The target is a bacterial MmcQ-like protein.

Target sequence: MDIQTFREYCLKKTGVTEDTPFDNNTLCFRVGNKIFAILDIDKFESVNLKCDPEKAVMLRESHEGILPGYHMNKKHWNTVSCDGSVTSELILELVDHSYSLVFASLPKKLKEEING

Starting minibinder sequence: LNRTIPEFIEILRAAVAAGARGVTQRDLREYRQVLRAGEEDDSVDDEDLFRARSLYDQVVALQ

Modelled complex:
């Protein structure tokens, strides 16, 4: 899967914005101003996604291309390979999962504003 | 080191601004310990943690 397809999938979700808050090469996708996906624009070799801790362990055990989150909380984040070793369908499922977890964590008022 | 990640970010910003002058190997070891602790601490904001690690990488690159 290429970066354009990944980006378009994220931006279609309700309340999603993108920015480069750390440097010009680190792209972040946010819902309610909270990050749910981080990637490197130049290389796009992987993406950091939030994950339920038990699901994260199971995914890492069954996929060599899924590792503990790079530069993130190791319990709650995975780094998911985009080199083809993880299917595009699974990557997008994990985007949905991350988005849902982050959205659920938002203050009630902000959730109402997004879903409006 | 008992500093919060937001306080640690400010330490790292100052080190970057000084071109990492005076940052010792002992300092770098202590910085890595703070980062590892933050990676295991559920109360640490995800964006703050990533920012702290990114700033640490800049300090290392300036060495």
């Amino acid at each position: 899967m290429d970066i354009q397809t990944f980006r378009e999938y994220c931006l279609k979700k309700t309340g999603v914005t993108e920015d480069t808050p750390f440097d010009n090469n680190t792209l972040c996708f946010r819902v309610g101003n909270k990050i749910f996906a981080i990637l490197d624009i130049d290389k796009f070799e992987s993406v950091n996604l939030k994950c339920d801790p038990e699901k994260a362990v199971m995914l890492r055990e069954s996929h060599e291309g899924i590792l503990p989150g790079y530069h993130m909380n190791k319990k709650h984040w995975n780094t998911v390979s985009c080199d083809g070793s993880v299917t595009s369908e699974l990557i997008l499922e994990l985007v949905d999962h991350s988005y849902s977890l982050v959205f659920a964590s938002l203050p009630k008022k902000l959730k109402e504003e997004i879903n409006g | 080191l008992n500093r919060t990640i937001p306080e640690f970010i400010e330490i790292l910003r100052a080190a970057v601004a000084a071109g990492a002058r005076g940052v010792t190997q002992r300092d770098l070891r202590e910085y890595r310990q703070v980062l590892r602790a933050g990676e295991e601490d559920d109360s640490v904001d995800d964006e703050d943690l990533f920012r702290a690690r990114s700033l640490y990488d800049q300090v290392v690159a300036l060495q």

All structures and binding effects described here are model predictions, and experiments might show something different.

The first mutant, F50N, seems to hurt predicted binding badly. In the starting design, F50 projects from the binder's third helix and nestles among the target's F22, T26, I38, H71 and M72. With asparagine there, the binder cannot be placed on the target with any confidence, so we have no new contacts to read. A small polar amide is probably a poor substitute for an aromatic ring in this largely nonpolar site. The starting sequence remains the best design so far.

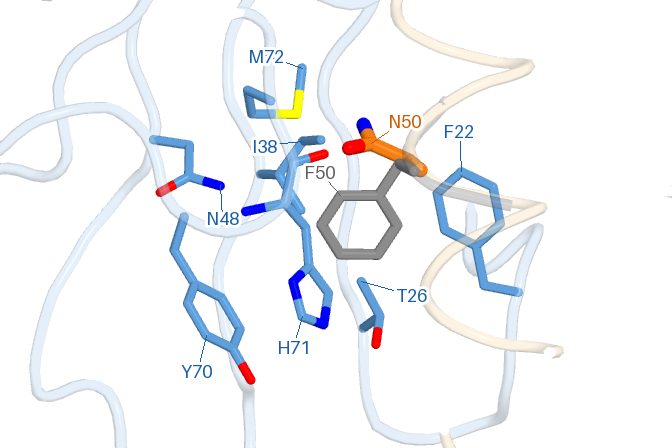
F50N laid onto the starting pose, with the old side chain in gray, the new one in orange, and target residues including F22, T26, I38, H71 and M72 in blue. These views use one predicted model apiece and draw its polar contacts as dashes; a bond that most other predictions lack is treated as absent in the text.

Taken on its own, D46L appears to disfavor binding in the model. The binder's D46, also on helix 3, forms a salt bridge with target K50, hydrogen bonds to W77 and rests against M72 and W77. Leucine keeps the nonpolar contacts and reaches target I35, but gives up both polar bonds. Elsewhere, binder F50 loses target T26, and binder E39 trades its backbone hydrogen bond and packing with target K74 for a salt bridge to that lysine and contacts with H71 and M72. The gains apparently fall short of the losses, and the aspartate stays.

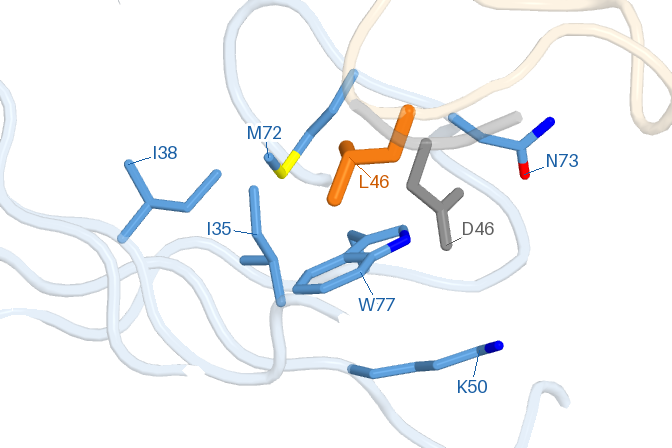
D46L beside target residues I35, K50, M72 and W77.

D42P is evaluated for its effect on binding, and the computed call is unfavorable. From the loop leading into helix 3, binder D42 hydrogen bonds to the target's N73 and H76 and pairs with K75. Proline only grazes N73 and H76, and binder E39 no longer lies against target K74. Losing the carboxylate is the likely cost, though proline may also constrain the loop.

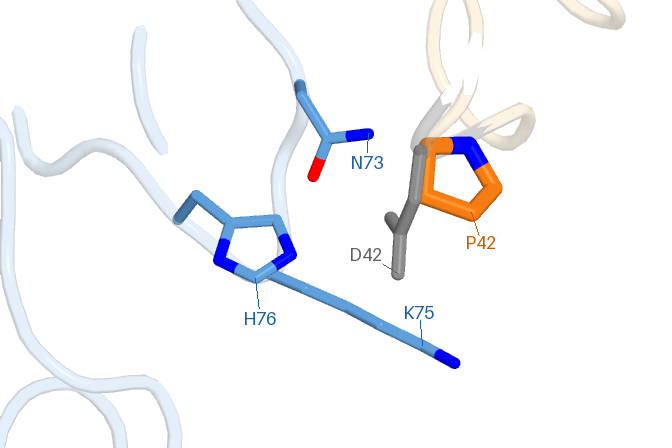
D42P with the target's N73, K75 and H76.

For D46I, predicted binding to the target is steady. Like leucine, isoleucine loses the polar bonds to target K50 and W77 and brings the same shifts at binder E39 and F50. It touches the target's I38, however, as well as I35, M72 and W77. A better nonpolar fit may be what lets it break even where leucine does not. With no clear gain, it is not carried forward.

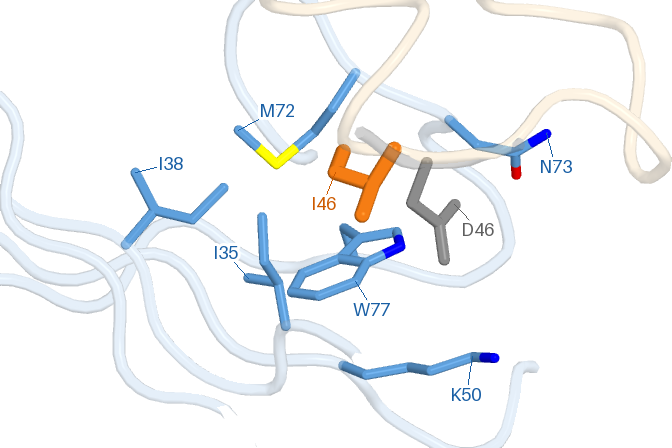
D46I among target residues I35, I38, K50, M72 and W77.

The replacement E47F seems to hurt modelled binding severely. On helix 3, binder E47 lays its side chain along the target's F22 and I35 and forms a salt bridge with R30. Phenylalanine keeps I35 and finds P21, but loses F22 and the charge pair. The change also spreads: binder L49 and S54 pick up target N73 and F22, respectively, while binder E39 lets go of target K74 and binder D46 of target M72. The site seems to suit a side chain that offers both a carbon stem and an acidic tip.

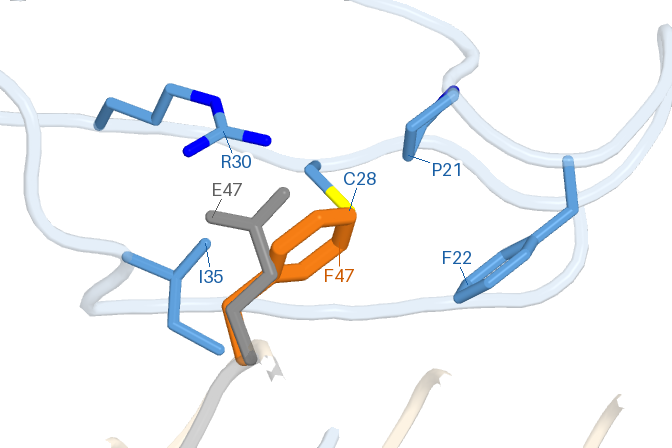
E47F near the target's P21, F22, R30 and I35.

By itself, R51A appears to weaken predicted binding. Binder R51, a turn further along helix 3, leans on target F22 and hydrogen bonds to the backbone of P21. Alanine still touches F22, but the hydrogen bond goes, as does the packing of binder E39 against target K74. This mutant alone cannot separate the missing bond from the loss of side-chain bulk.

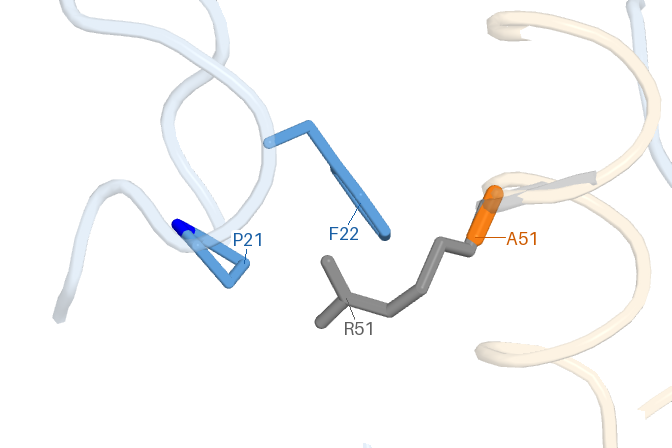
R51A next to target P21 and F22.

When E39Q is assessed for binding, the prediction is neutral. E39, on the binder's second helix, lies against target K74, and the two share a hydrogen bond between their backbones. Glutamine preserves both contacts, neither of which needs a charge, and adds a hydrogen bond to the backbone of target M72. The extra bond brings no evident benefit, so the starting sequence is still the best design so far.

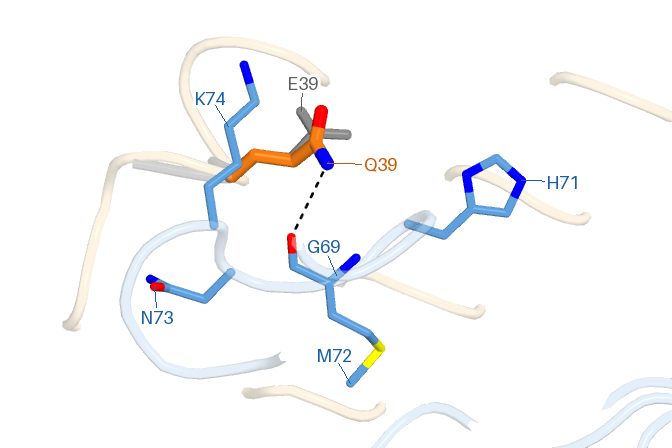
E39Q with target residues H71, M72, N73 and K74.

For E40Y, computed binding to the target is higher. The glutamate at this helix 2 position only brushes the target's N73 and K74, whereas tyrosine settles against K74. Lysine has a long hydrocarbon stem beneath its charge, and an aromatic ring can cover it well, which plausibly explains the gain. This mutant becomes the best design so far, and the following replacements are made on it.

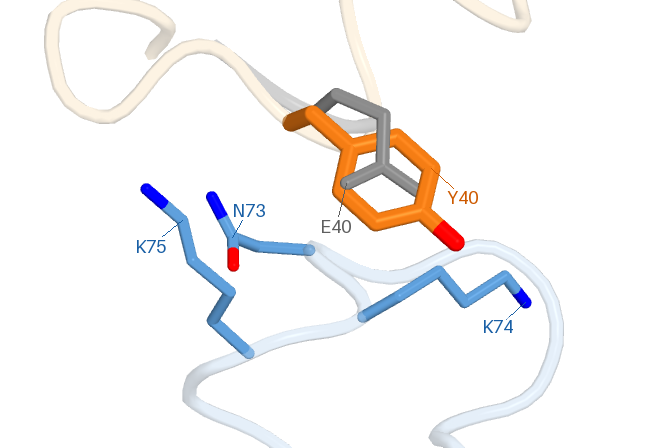
E40Y beside the target's N73, K74 and K75.

F8L seems not to matter for predicted binding. The position is on the binder's first helix, and neither phenylalanine nor leucine makes a lasting contact with the target. F8 is retained.

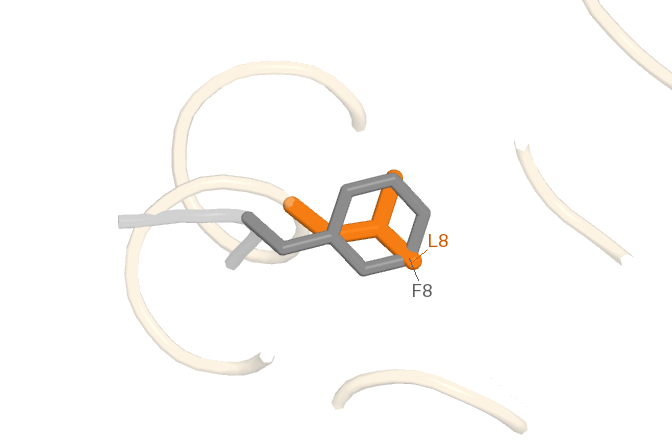
F8L, with no target residue close enough to draw.

Considered alone, Y40V appears to disfavor binding in the model. Valine loses the tyrosine's contact with target K74 and only skims N73. Nonpolar character is apparently not enough at binder position 40, and the reach and broad face of the ring probably count. The tyrosine stays.

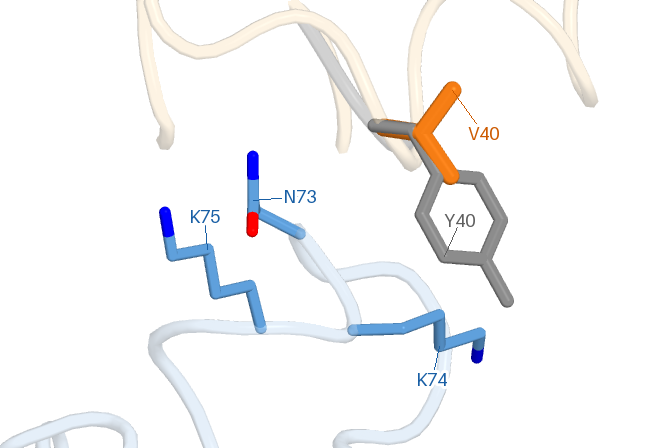
Y40V with target residues N73, K74 and K75.

D46S is evaluated next, and the predicted effect on binding is unfavorable. Serine still touches target W77 and hydrogen bonds to it, but loses the salt bridge to target K50 and the contact with M72. Holding W77 seems insufficient, and serine has little nonpolar surface to offer in exchange for the charge.

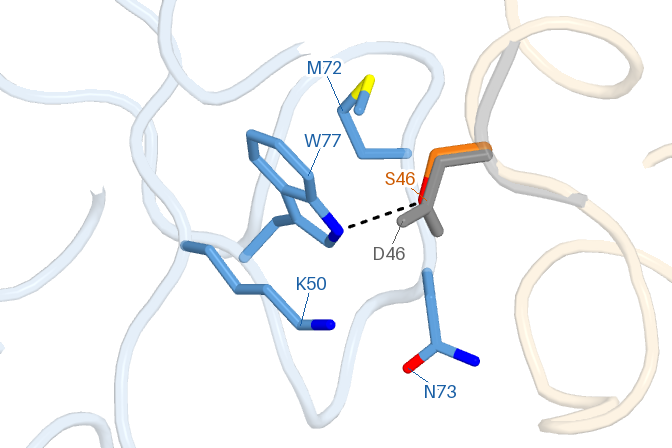
D46S near the target's K50, M72 and W77.

With R3V, modelled binding is essentially unchanged. This loop residue near the binder's N terminus has no persistent contact with the target as either arginine or valine, and the replacement is not kept.

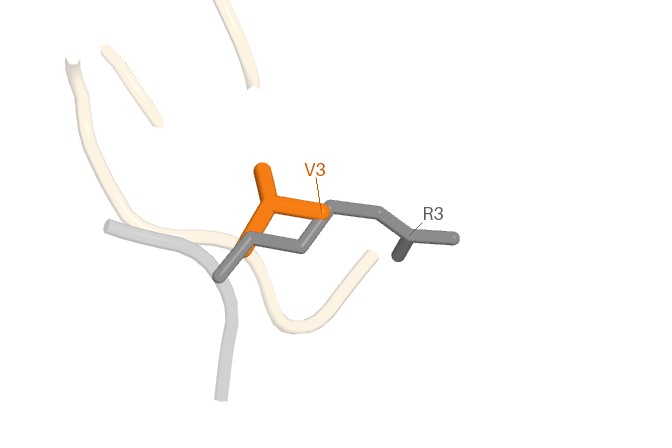
R3V, with no target residue within drawing distance.

E39H seems to make little difference to predicted binding. Histidine maintains the packing and the backbone hydrogen bond with target K74, and it also meets target H71 and bonds to the backbone of M72. Again, added contacts at binder position 39 bring no clear advantage, and the glutamate remains.

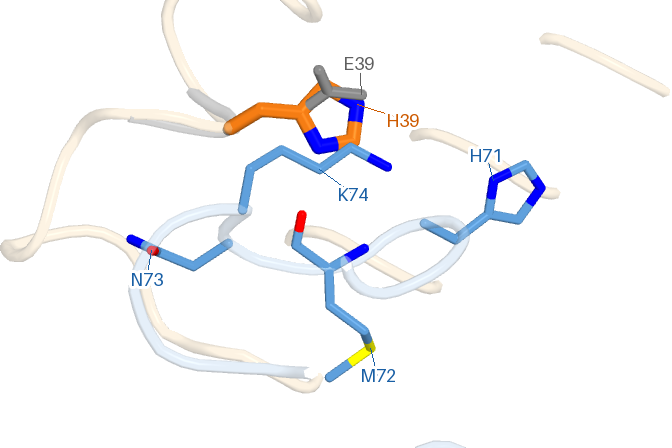
E39H alongside target H71, M72 and K74.

E39Q, now made in the presence of binder Y40, appears to disfavor computed binding. Glutamine keeps both contacts with target K74, though the bond to the M72 backbone that it made in the starting background is absent. Its contacts match those of the glutamate it replaces, so they do not explain the drop. A replacement that is neutral in one design need not be neutral in a close relative.

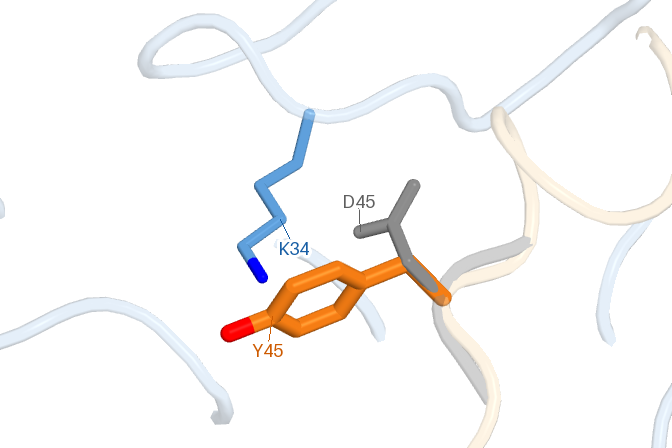
E39Q with the target's M72, N73 and K74.

For its effect on binding, R51M receives a neutral call from the model. Methionine lies against target F22 but makes no hydrogen bond to the P21 backbone. Alanine also lacks that bond and fares worse, albeit in the starting background, which suggests that a long side chain covering F22 matters more than the bond. The best design so far keeps its arginine.

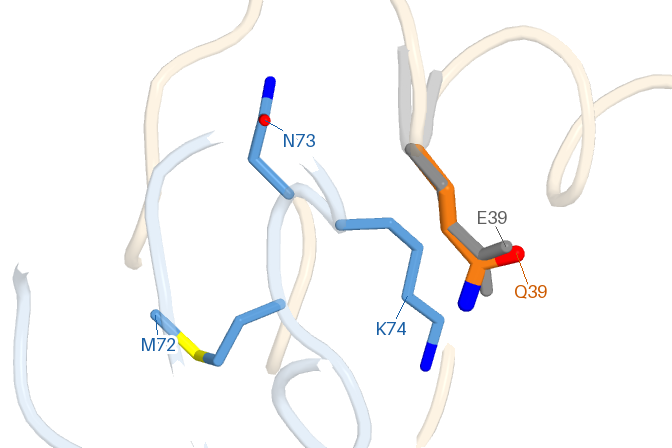
R51M beside target residues P21 and F22.

For D46M, predicted binding is much lower. Methionine touches the target's I35 and W77, but loses the salt bridge to K50, the hydrogen bond to W77 and the contact with M72. The neighboring binder residue D45 also loses its salt bridge to target K34. Giving up both charge pairs, without the fit against target I38 and M72 that isoleucine achieves, may account for the size of the penalty.

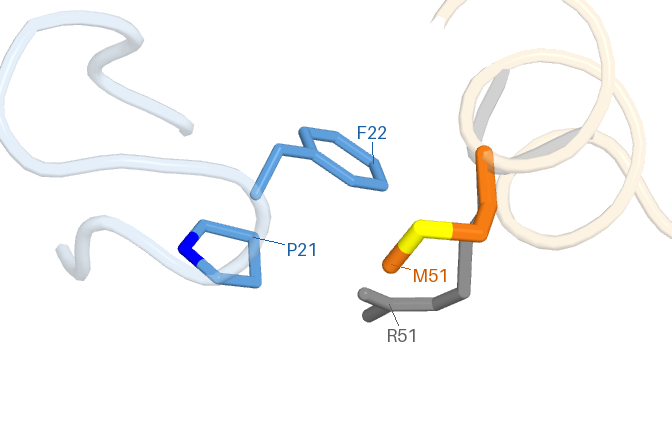
D46M among the target's I35, I38, K50, M72 and W77.

D45Y seems to hurt binding in the prediction. Binder D45 sits in the loop just before helix 3, paired with target K34, and tyrosine makes only glancing contact with that lysine. Compare binder position 40, where tyrosine replaces an acid that is hardly engaged and gains a real contact. Here it removes a salt bridge and apparently gets little back.

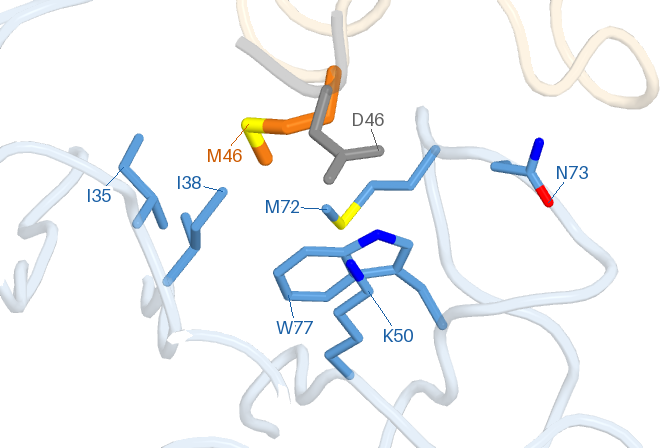
D45Y next to target K34.

Taken alone, L49A appears to reduce modelled binding. Leucine reaches from the binder's helix 3 to target M72, while alanine loses that contact and scarcely reaches H71. Binder F50 gains a hydrogen bond between its backbone and that of target H71, but this does not seem to repay the lost hydrophobic packing. L49 stays.

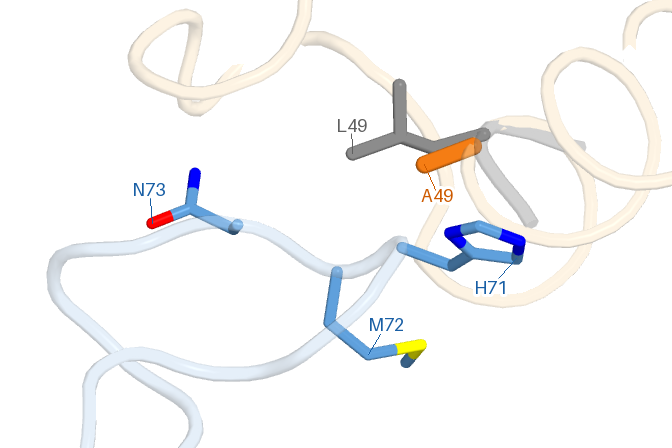
L49A with target residues H71, M72 and N73.

R53G is evaluated for its effect on binding, and the computed call is favorable. Binder R53, on helix 3, rests against target H71, whereas glycine hydrogen bonds to that histidine through its backbone. Binder L49 and D57 now press against H71 too, and D57 gains a hydrogen bond to target Y70. In exchange, binder D42 loses its salt bridge to target K75, and binder D46 its contact with target M72. Glycine usually costs a helix some stability, but removing the long side chain may let this helix sit more snugly against the target loop. This mutant becomes the best design so far.

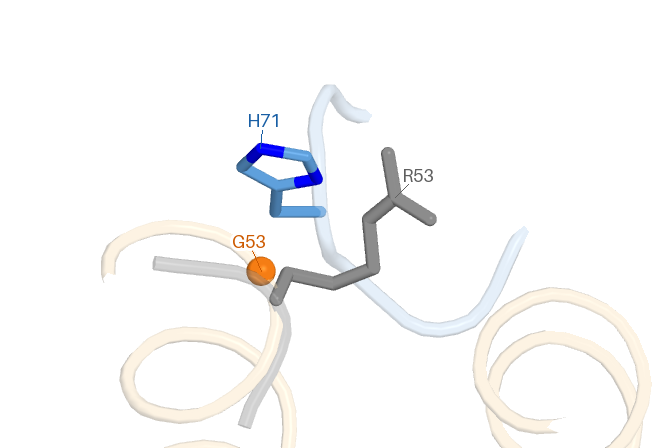
R53G beside the target's H71.

The best design overall carries E40Y and R53G. It is predicted to bind far better than the starting design, and its interface is modelled with confidence.

Final sequence: LNRTIPEFIEILRAAVAAGARGVTQRDLREYRQVLRAGEYDDSVDDEDLFRAGSLYDQVVALQ

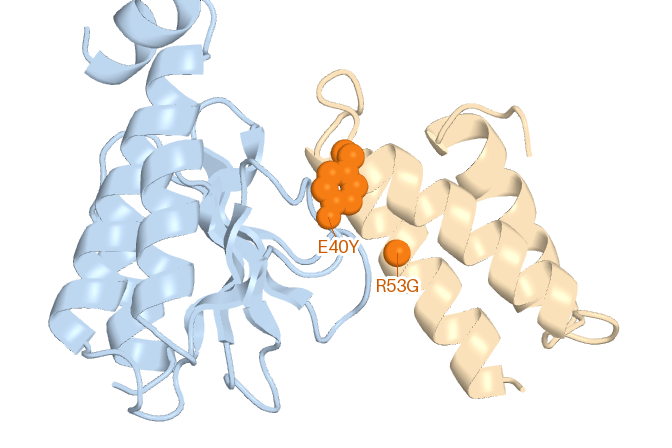
The final complex, with the target in pale blue, the binder in pale orange, and the E40Y and R53G replacements as orange spheres.

Against this target, the predictions favor a binder helix with a nonpolar center and acidic residues toward one end. Binder F50 supplies an aromatic ring for the site formed by the target's F22, T26, I38, H71 and M72. It is flanked by leucine at 49, covering target M72, and a long side chain at 51, arginine or methionine, over target F22. Among the binder's acids, E47 pairs with target R30, D45 with target K34 and D46 with target K50, while D42 hydrogen bonds to target N73 and H76. Of the alternatives tried at 46, only isoleucine holds level with aspartate.

Along the target loop from Y70 to K74, the predictions favor tyrosine at binder position 40 to lie against K74, and glycine at 53, which seems to make room for binder L49 and D57 around target H71. Binder position 39 holds target K74 partly through its backbone, and neither glutamine nor histidine improves on glutamate. The replacements at binder positions 3 and 8, away from the interface, have little effect. The predictions argue against shrinking the side chains at 40, 49, 50 or 51, putting proline at 42, and trading an acid that already has a charged partner for an aromatic ring.